# Designing an antibody Fv against a DUF732 protein

The target is the DUF732 domain-containing protein of *Mycobacterium talmoniae*.

Target sequence: MRLANLLAPLVGLGVTLASPAHATGPTDTEFLHTLDQAQITYTSPDAAISYAQRVCQALDDDKPDKDILSLMISDNPTLLEWQAGAFLGASVAAYCPQHNR

Starting Fv, numbered sequentially along each chain: VH: EVQLQESGAELMKPGASVKISCKATGYDITDYIMEWIKQRPGHSLEWIGEILPKYGIIYYNEKVKGKVTFTADASSNTAYMQLSSLTSEDSAVYYCARYWLGDSYWGQGTTLTVSS VL: DIELTQSPATLSVTPGDSVSLSCRASQSVLFLLHWYQQKSHESPRLLIKYADDLDSGIPSRFSGSGSGTDFTLSINSVETEDFGVYFCQQIYNAPKTFGGGTKLDIK

Co-folded model of the target and the binder:
């Protein structure tokens, strides 16, 4: 599985008209807040949440955590390692807490 | 082989400024994070911050914001850390370290002494 | 800031003993923790990365374990060159804080 090039790109190629912001619950709000505190930028909540779900899928597929971290940084060359760590932690807490270790 | 050579020891007066250099050989400094770490005598290591020169990304520990400035010069393959408004609390050994996903290479350290 | 508490502060052992050094984080840092060795008048040396991954060239008597908030560095059969100070560092969040260190002394 390939993680997206950007967690929260400044310019998306499409218009997101059916944003999950309408279905955003407390979990999504807490996740996005964590990203904001880590200074992680994203083009939309949908993009960030979708990327987090792909992180969870990679964990479900037994991809090593270190490889997921490396892929995030490769996809997003401006992302500092501690920001990638914060994203990984937030993704697990919000969307796949069974991987919380 | 990767090597980081820091500038020599500095003896400074309070209130002065100093610029510590970290010259890299064996790689291009613009491609990797350079970190700076402080160690006062008898104390643990203190992370000052990091720079990723290729993208102009800099992060400072909030505790040193306003005290420290990072720069990098691609033509000389040298990173710099400037410390301003020196006090005795700035007396320490300062390390530069190249970091990439768990791989790190350390300079030999620069001893800074701030004394009246 | 994430606080790392290392224990014990000093550990006195005889060469050949096996030891464990503890590092506890004030909040989960996942697996994002490194261990360093620093000998007197030297730069720190990376030993263990990402909690349990032995750095290249480090003797196999060193090993790391743990995740979340509780981490251990183990040295099986301590040798004389192992004496020095050991630091843990979390890389989960900025500032990338270090622990206070554990000094490994000869008994």
């Amino acid at each position: 599985m390939r993680l997206a090039n950007l967690l929260a790109p400044l310019v998306g190629l499409g218009v997101t008209l059916a944003s999950p912001a309408h279905a955003t619950g407390p979990t999504d709000t807490e996740f996005l807040h964590t990203l904001d505190q880590a200074q992680i930028t994203y083009t939309s909540p949908d993009a960030a949440i979708s990327y987090a779900q792909r992180v969870c899928q990679a964990l479900d597929d037994d991809k090593p955590d270190k490889d997921i971290l490396s892929l995030m940084i490769s996809d997003n060359p401006t992302l500092l390692e501690w920001q990638a760590g914060a994203f990984l932690g937030a993704s697990v807490a919000a969307y796949c807490p069974q991987h919380n270790r | 082989e990767v090597q980081l050579q820091e500038s020599g020891a500095e003896l400074m007066k309070p209130g002065a400024s100093v610029k510590i250099s970290c010259k890299a050989t064996g790689y291009d400094i613009t491609d990797y994070i350079m970190e700076w770490i402080k160690q006062r005598p008898g104390h643990s290591l203190e992370w000052i911050g990091e720079i990723l020169p290729k993208y102009g990304i800099i992060y400072y520990n909030e505790k040193v914001k306003g005290k420290v400035t990072f720069t990098a010069d691609a033509s000389s393959n040298t990173a710099y850390m400037q410390l301003s408004s020196l006090t005795s609390e700035d007396s320490a050994v300062y390390y530069c370290a190249r970091y990439w996903l768990g791989d790190s290479y350390w300079g030999q350290g620069t001893t800074l002494t701030v004394s009246s | 800031d994430i606080e790392l508490t290392q224990s014990p502060a000093t550990l006195s052992v005889t060469p050949g003993d096996s030891v464990s050094l503890s590092c506890r984080a004030s909040q989960s840092v996942l697996f994002l923790l490194h261990w360093y060795q620093q000998k007197s008048h030297e730069s720190p040396r990376l030993l263990i990365k990402y909690a349990d991954d032995l750095d290249s060239g480090i003797p196999s008597r060193f090993s790391g374990s743990g995740s979340g908030t509780d981490f251990t560095l183990s040295i099986n059969s301590v040798e004389t060159e192992d004496f020095g100070v050991y630091f843990c560092q979390q890389i989960y969040n900025a500032p990338k804080t270090f622990g206070g260190g554990t000094k490994l002394d000869i008994k």

All structures and binding outcomes here are computed predictions, not measurements.

## 1. VL Asn93Ile

Problem: VL Asn93, in CDR-L3, grazes target Trp82. Does isoleucine gain or lose predicted affinity relative to the parent, the best design so far?

Solution: It loses predicted affinity, so the parent stays. Ile93 still only grazes Trp82. VL Leu30 leaves target Leu88 and VL Lys49 nears the like-charged target Lys66, either of which may contribute.

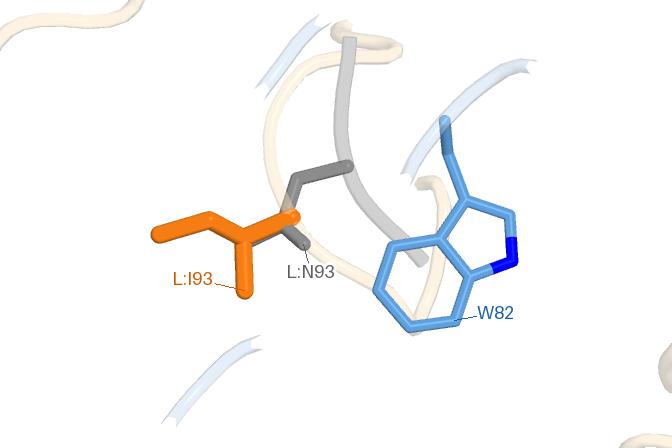
VL Asn93Ile beside target Trp82, with the old side chain gray, the new one orange and target residues blue. The close-ups each come from a single predicted structure, whose polar contacts are dashed; the text follows the consensus of the predictions, so the two can differ.

## 2. VH Tyr99Lys/VL Tyr50Ile

Problem: VH Tyr99 (CDR-H3) and VL Tyr50 (CDR-L2) hydrogen-bond to target Glu81, and Tyr50 rests against target Lys66. Does replacing both undermine the parent?

Solution: Yes, predicted binding suffers badly, and no reliable pose emerges. Removing the hydroxyls around Glu81 may be responsible, but neither substitution can be singled out.

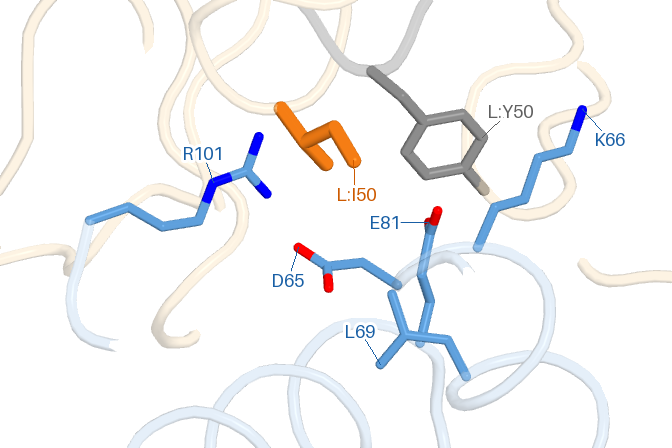
VL Tyr50Ile with target Lys66, Leu69 and Glu81.

## 3. VL Leu30Asn

Problem: VL Leu30, in CDR-L1, lies against target Leu88. What would you expect asparagine to do to binding?

Solution: It is predicted to weaken it. Asn30 merely brushes target Gly89, and VL Tyr92 loses target Ala86. A polar amide probably suits this nonpolar patch poorly.

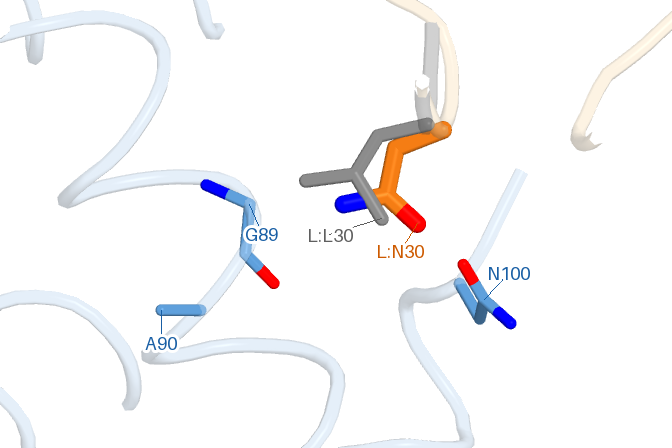
VL Leu30Asn near target Gly89, Ala90 and Asn100, with the parent laid onto the variant's pose.

## 4. VH Ile33Trp/VL Asp52Gln

Problem: VH Ile33 (CDR-H1) skims target Leu80, while VL Asp52 (CDR-L2) forms a salt bridge with target Lys66. Does this variant gain or lose affinity?

Solution: It loses much of its predicted affinity and cannot be placed confidently. Tryptophan may crowd the site, and neutral glutamine cannot form a salt bridge, but their effects are not separated.

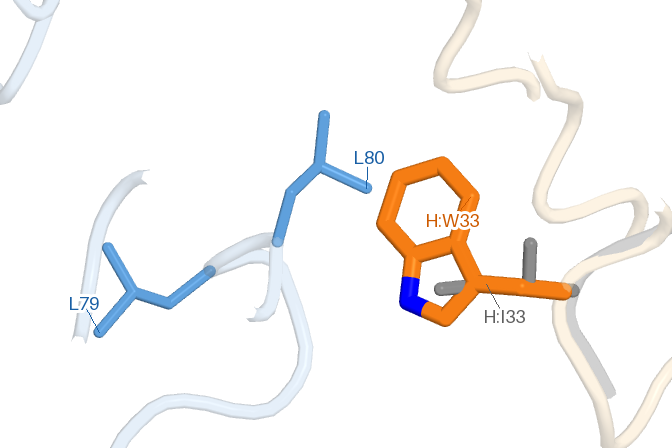
VH Ile33Trp near target Leu79 and Leu80, with the variant laid onto the parent's pose.

## 5. VH Tyr55His

Problem: VH Tyr55, in CDR-H2, covers target Pro77 and Thr78. Does histidine undermine what the parent does well?

Solution: Yes, the predicted loss is large. His55 keeps the same partners, so local contacts explain little. Elsewhere, VL Asp53 loses its salt bridge to target Lys66.

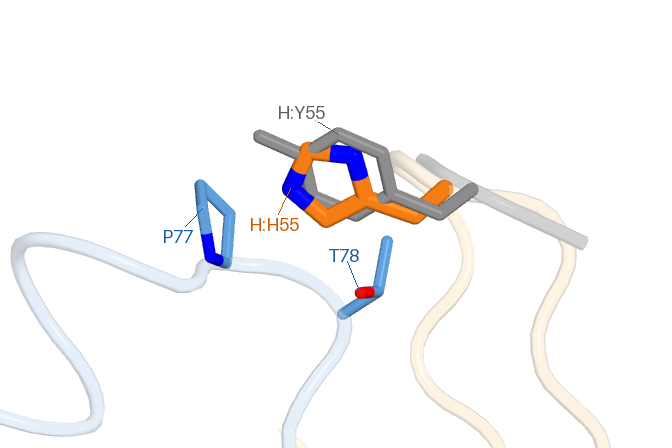
VH Tyr55His with target Pro77 and Thr78.

## 6. VH Tyr99Leu

Problem: VH Tyr99 touches and hydrogen-bonds to target Glu81. What, if anything, should leucine do to binding?

Solution: Predicted binding hardly changes, and the parent stays. Leu99 scarcely reaches Glu81, but VH Trp100 now meets it. VH Leu101 adds a backbone hydrogen bond to Glu81 and touches target Ile73, so the loop appears to compensate.

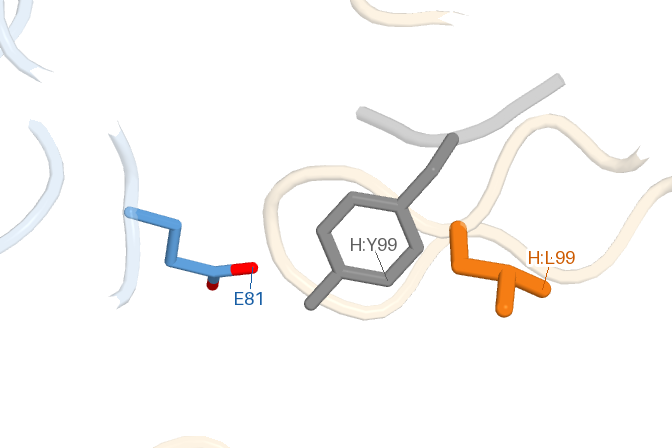
VH Tyr99Leu with target Glu81.

## 7. VH Asp28Ser/VH Ile33Val

Problem: In CDR-H1, VH Asp28 has no lasting target contact and VH Ile33 skims target Leu80. Is affinity gained or lost?

Solution: Predicted affinity rises, and this variant becomes the parent. Ser28 has no steady partner and Val33 still skims Leu80, which VH Glu50 now contacts. The smaller valine may make room, though either substitution could account for the gain.

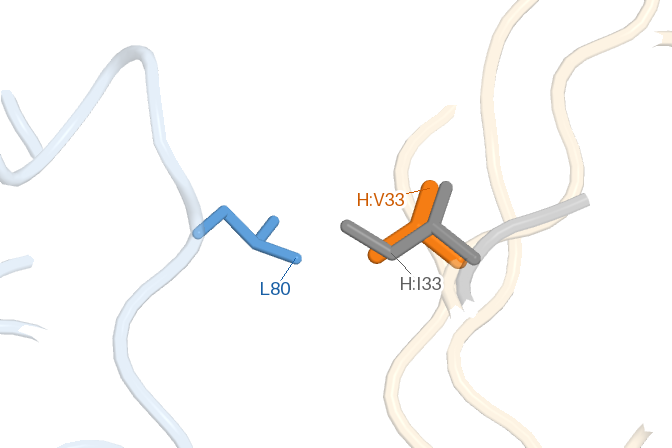
VH Ile33Val with target Leu80.

## 8. VL Tyr50His/VL Asp53Phe

Problem: In CDR-L2, VL Tyr50 engages target Lys66 and Glu81, and VL Asp53 pairs with the charge of Lys66. Do these substitutions undermine the new parent?

Solution: Yes, modelled binding falls sharply, with no dependable pose. Phenylalanine cannot replace the negative charge, and histidine may fall short of Glu81. Either could matter.

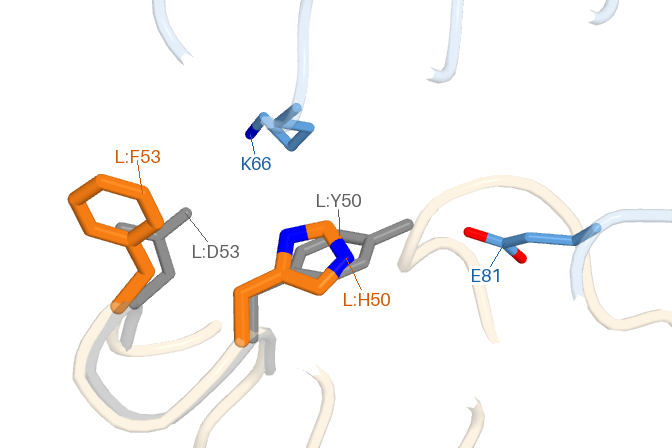
VL Tyr50His/VL Asp53Phe near target Lys66 and Glu81, with the variant laid onto the parent's pose.

## 9. VH Tyr55Met/VL Tyr92Leu

Problem: VH Tyr55 covers target Pro77 and Thr78, and VL Tyr92 (CDR-L3) lies along target Gly85, Ala86 and Gly89. How should binding respond?

Solution: It is predicted to weaken greatly. Met55 keeps only Thr78. Leu92 keeps Gly85 and makes a backbone hydrogen bond with Ala86, but loses Gly89. Flat rings plausibly cover proline and a glycine-rich helix face better, though the blame cannot be divided.

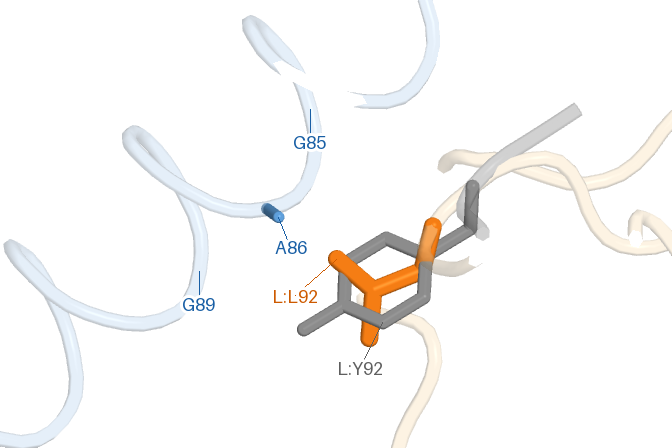
VL Tyr92Leu with target Gly85, Ala86 and Gly89.

## 10. VL Ile91Ala

Problem: VL Ile91, in CDR-L3, presses against target Glu81. Does alanine gain or lose affinity?

Solution: It gains predicted affinity and is carried forward. Ala91 only brushes target Glu81 and Trp82. VL Leu32 and VL Tyr50 settle against Glu81 as VH Leu101 leaves it, and Tyr50 also reaches target Leu69. Less bulk probably lets these VL neighbors fit closer.

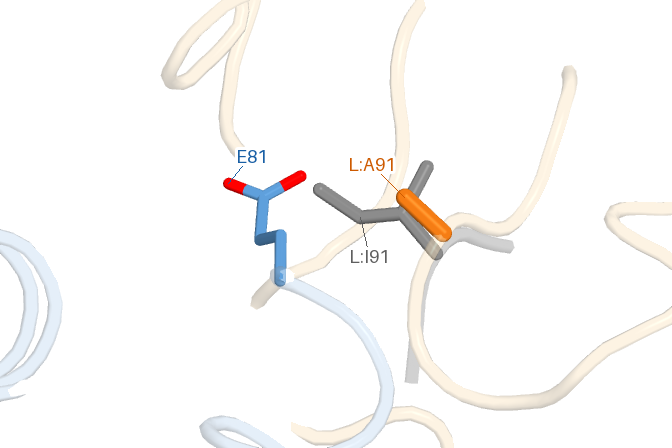
VL Ile91Ala with target Glu81.

## 11. VH Tyr55Asp

Problem: VH Tyr55 still covers target Pro77 and Thr78. Does aspartate undermine the parent?

Solution: Yes, predicted binding is far weaker. Asp55 loses Pro77, while VL Phe31 loses its packing and VL Asp53 its salt bridge at target Lys66. Since histidine also fares badly, this site seems to prefer tyrosine's larger ring.

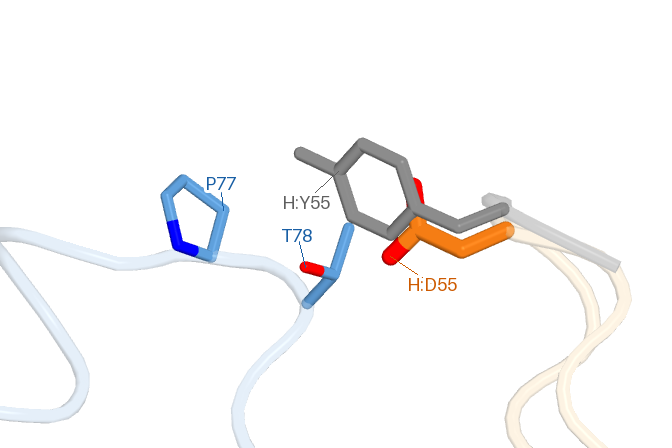
VH Tyr55Asp with target Pro77 and Thr78.

## 12. VL Tyr50Lys

Problem: VL Tyr50 now touches target Lys66, Leu69 and Glu81, hydrogen-bonding to the last. What would you expect from lysine?

Solution: Computed binding weakens greatly. Lys50 touches Lys66 and makes a backbone hydrogen bond with it, but loses Leu69 and Glu81. A flexible, positive side chain beside another lysine is probably a poor replacement for the ring and hydroxyl.

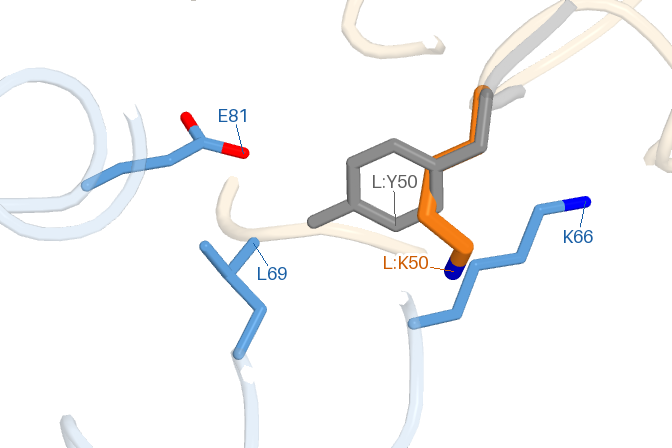
VL Tyr50Lys with target Lys66, Leu69 and Glu81.

## 13. VL Tyr50Met/VL Asp52Tyr

Problem: VL Tyr50 spans target Lys66, Leu69 and Glu81, and VL Asp52 forms a salt bridge with Lys66. Does affinity rise or fall?

Solution: Predicted affinity falls steeply. Met50 hardly reaches Glu81, Tyr52 finds no steady partner, and the VL Asp53 salt bridge also disappears. Losing the network around Lys66 is a likely cause, without implicating either substitution alone.

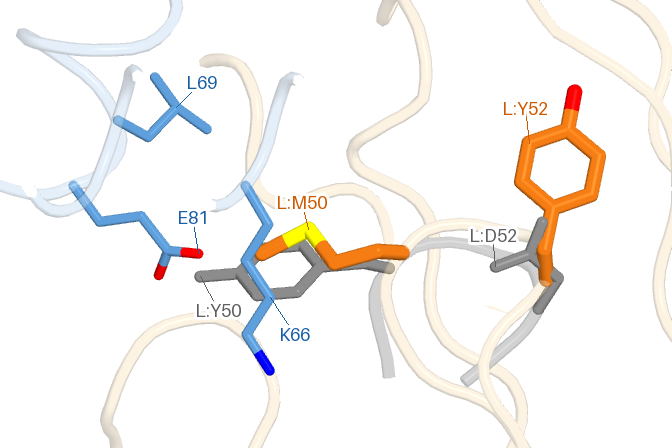
VL Tyr50Met/VL Asp52Tyr with target Lys66, Leu69 and Glu81.

## 14. VH Ile57Ser/VH Tyr59Leu

Problem: In CDR-H2, VH Ile57 contacts target Thr78 and Leu80, and VH Tyr59 meets target Trp82. Does this pair of substitutions undermine the parent?

Solution: Yes, predicted binding is much poorer and the pose is uncertain. Both side chains shrink, which together may strip nonpolar cover from Leu80 and Trp82.

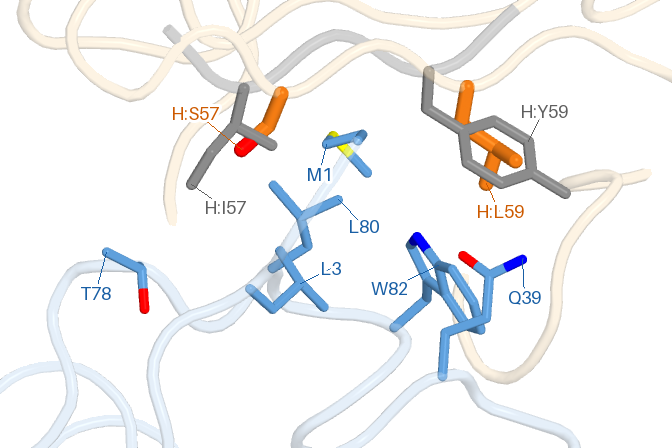
VH Ile57Ser/VH Tyr59Leu with target Thr78, Leu80 and Trp82.

## 15. VL Phe31Trp

Problem: VL Phe31, in CDR-L1, sits among target Asp65, Lys66, Leu69 and Leu88. What should tryptophan do to binding?

Solution: Essentially nothing, by prediction, so phenylalanine stays. Trp31 adds a hydrogen bond to Asp65 and reaches target Arg101 but gives up Leu88, while VL Leu32 loses target Glu81. Gains and losses appear to cancel.

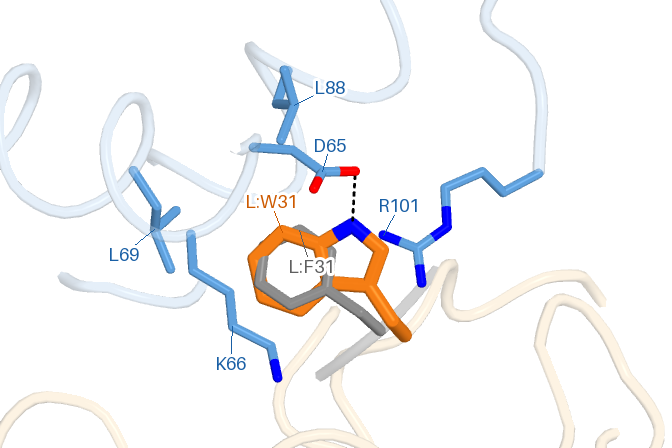
VL Phe31Trp with target Asp65, Lys66, Leu69, Leu88 and Arg101.

## 16. VH Leu101Lys

Problem: VH Leu101, in CDR-H3, rests on target Ser70. Does lysine gain or lose affinity?

Solution: It gains predicted affinity and is kept. Lys101 hydrogen-bonds to target Ser70, including its backbone, and to target Ser74, while lying against target Ile73. Its amine likely suits the serines, and its hydrocarbon stem the isoleucine.

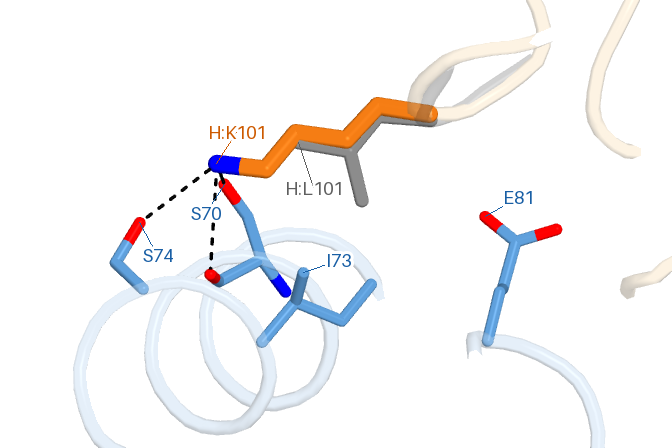
VH Leu101Lys with target Ser70, Ile73, Ser74 and Glu81.

## What this target wants

The best design carries VH Asp28Ser/VH Ile33Val/VH Leu101Lys/VL Ile91Ala. It has a confidently modelled interface and is predicted to bind far better than the start.

Final sequence: VH: EVQLQESGAELMKPGASVKISCKATGYSITDYVMEWIKQRPGHSLEWIGEILPKYGIIYYNEKVKGKVTFTADASSNTAYMQLSSLTSEDSAVYYCARYWKGDSYWGQGTTLTVSS VL: DIELTQSPATLSVTPGDSVSLSCRASQSVLFLLHWYQQKSHESPRLLIKYADDLDSGIPSRFSGSGSGTDFTLSINSVETEDFGVYFCQQAYNAPKTFGGGTKLDIK

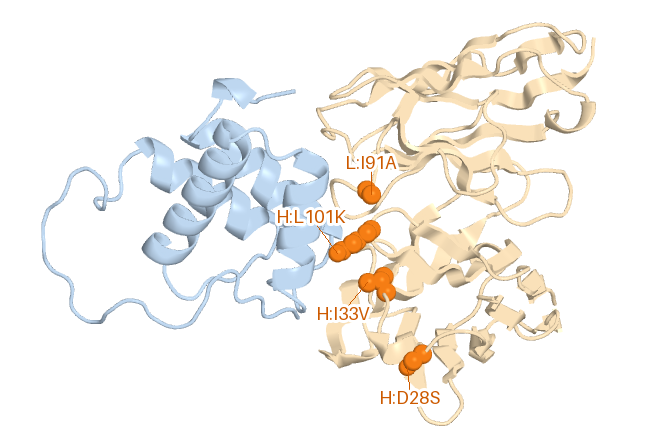
The final complex, with the target pale blue, the binder pale orange and side chains that differ from the start as orange spheres.

The predictions favor tyrosine at VH 55, over target Pro77 and Thr78, and at VL 50, between target Lys66 and Glu81. They also favor nonpolar leucine at VL 30, small alanine at VL 91, and a long hydrogen-bond donor, lysine, at VH 101 facing target Ser70 and Ser74.

Paired substitutions give less direct support to acidic VL Asp52 and Asp53 at target Lys66, aromatic VL Tyr92 along target Gly85 and Ala86, and VH Ile57 and Tyr59 over target Leu80 and Trp82. VH Ser28 and Val33 are favored together. VH 99 tolerates leucine and VL 31 tolerates tryptophan, without predicted gain.

The changes to avoid, by these predictions, are replacing the rings at VH 55 and VL 50, removing the negative charges around target Lys66, putting small polar residues on nonpolar patches, and placing isoleucine at VL 93.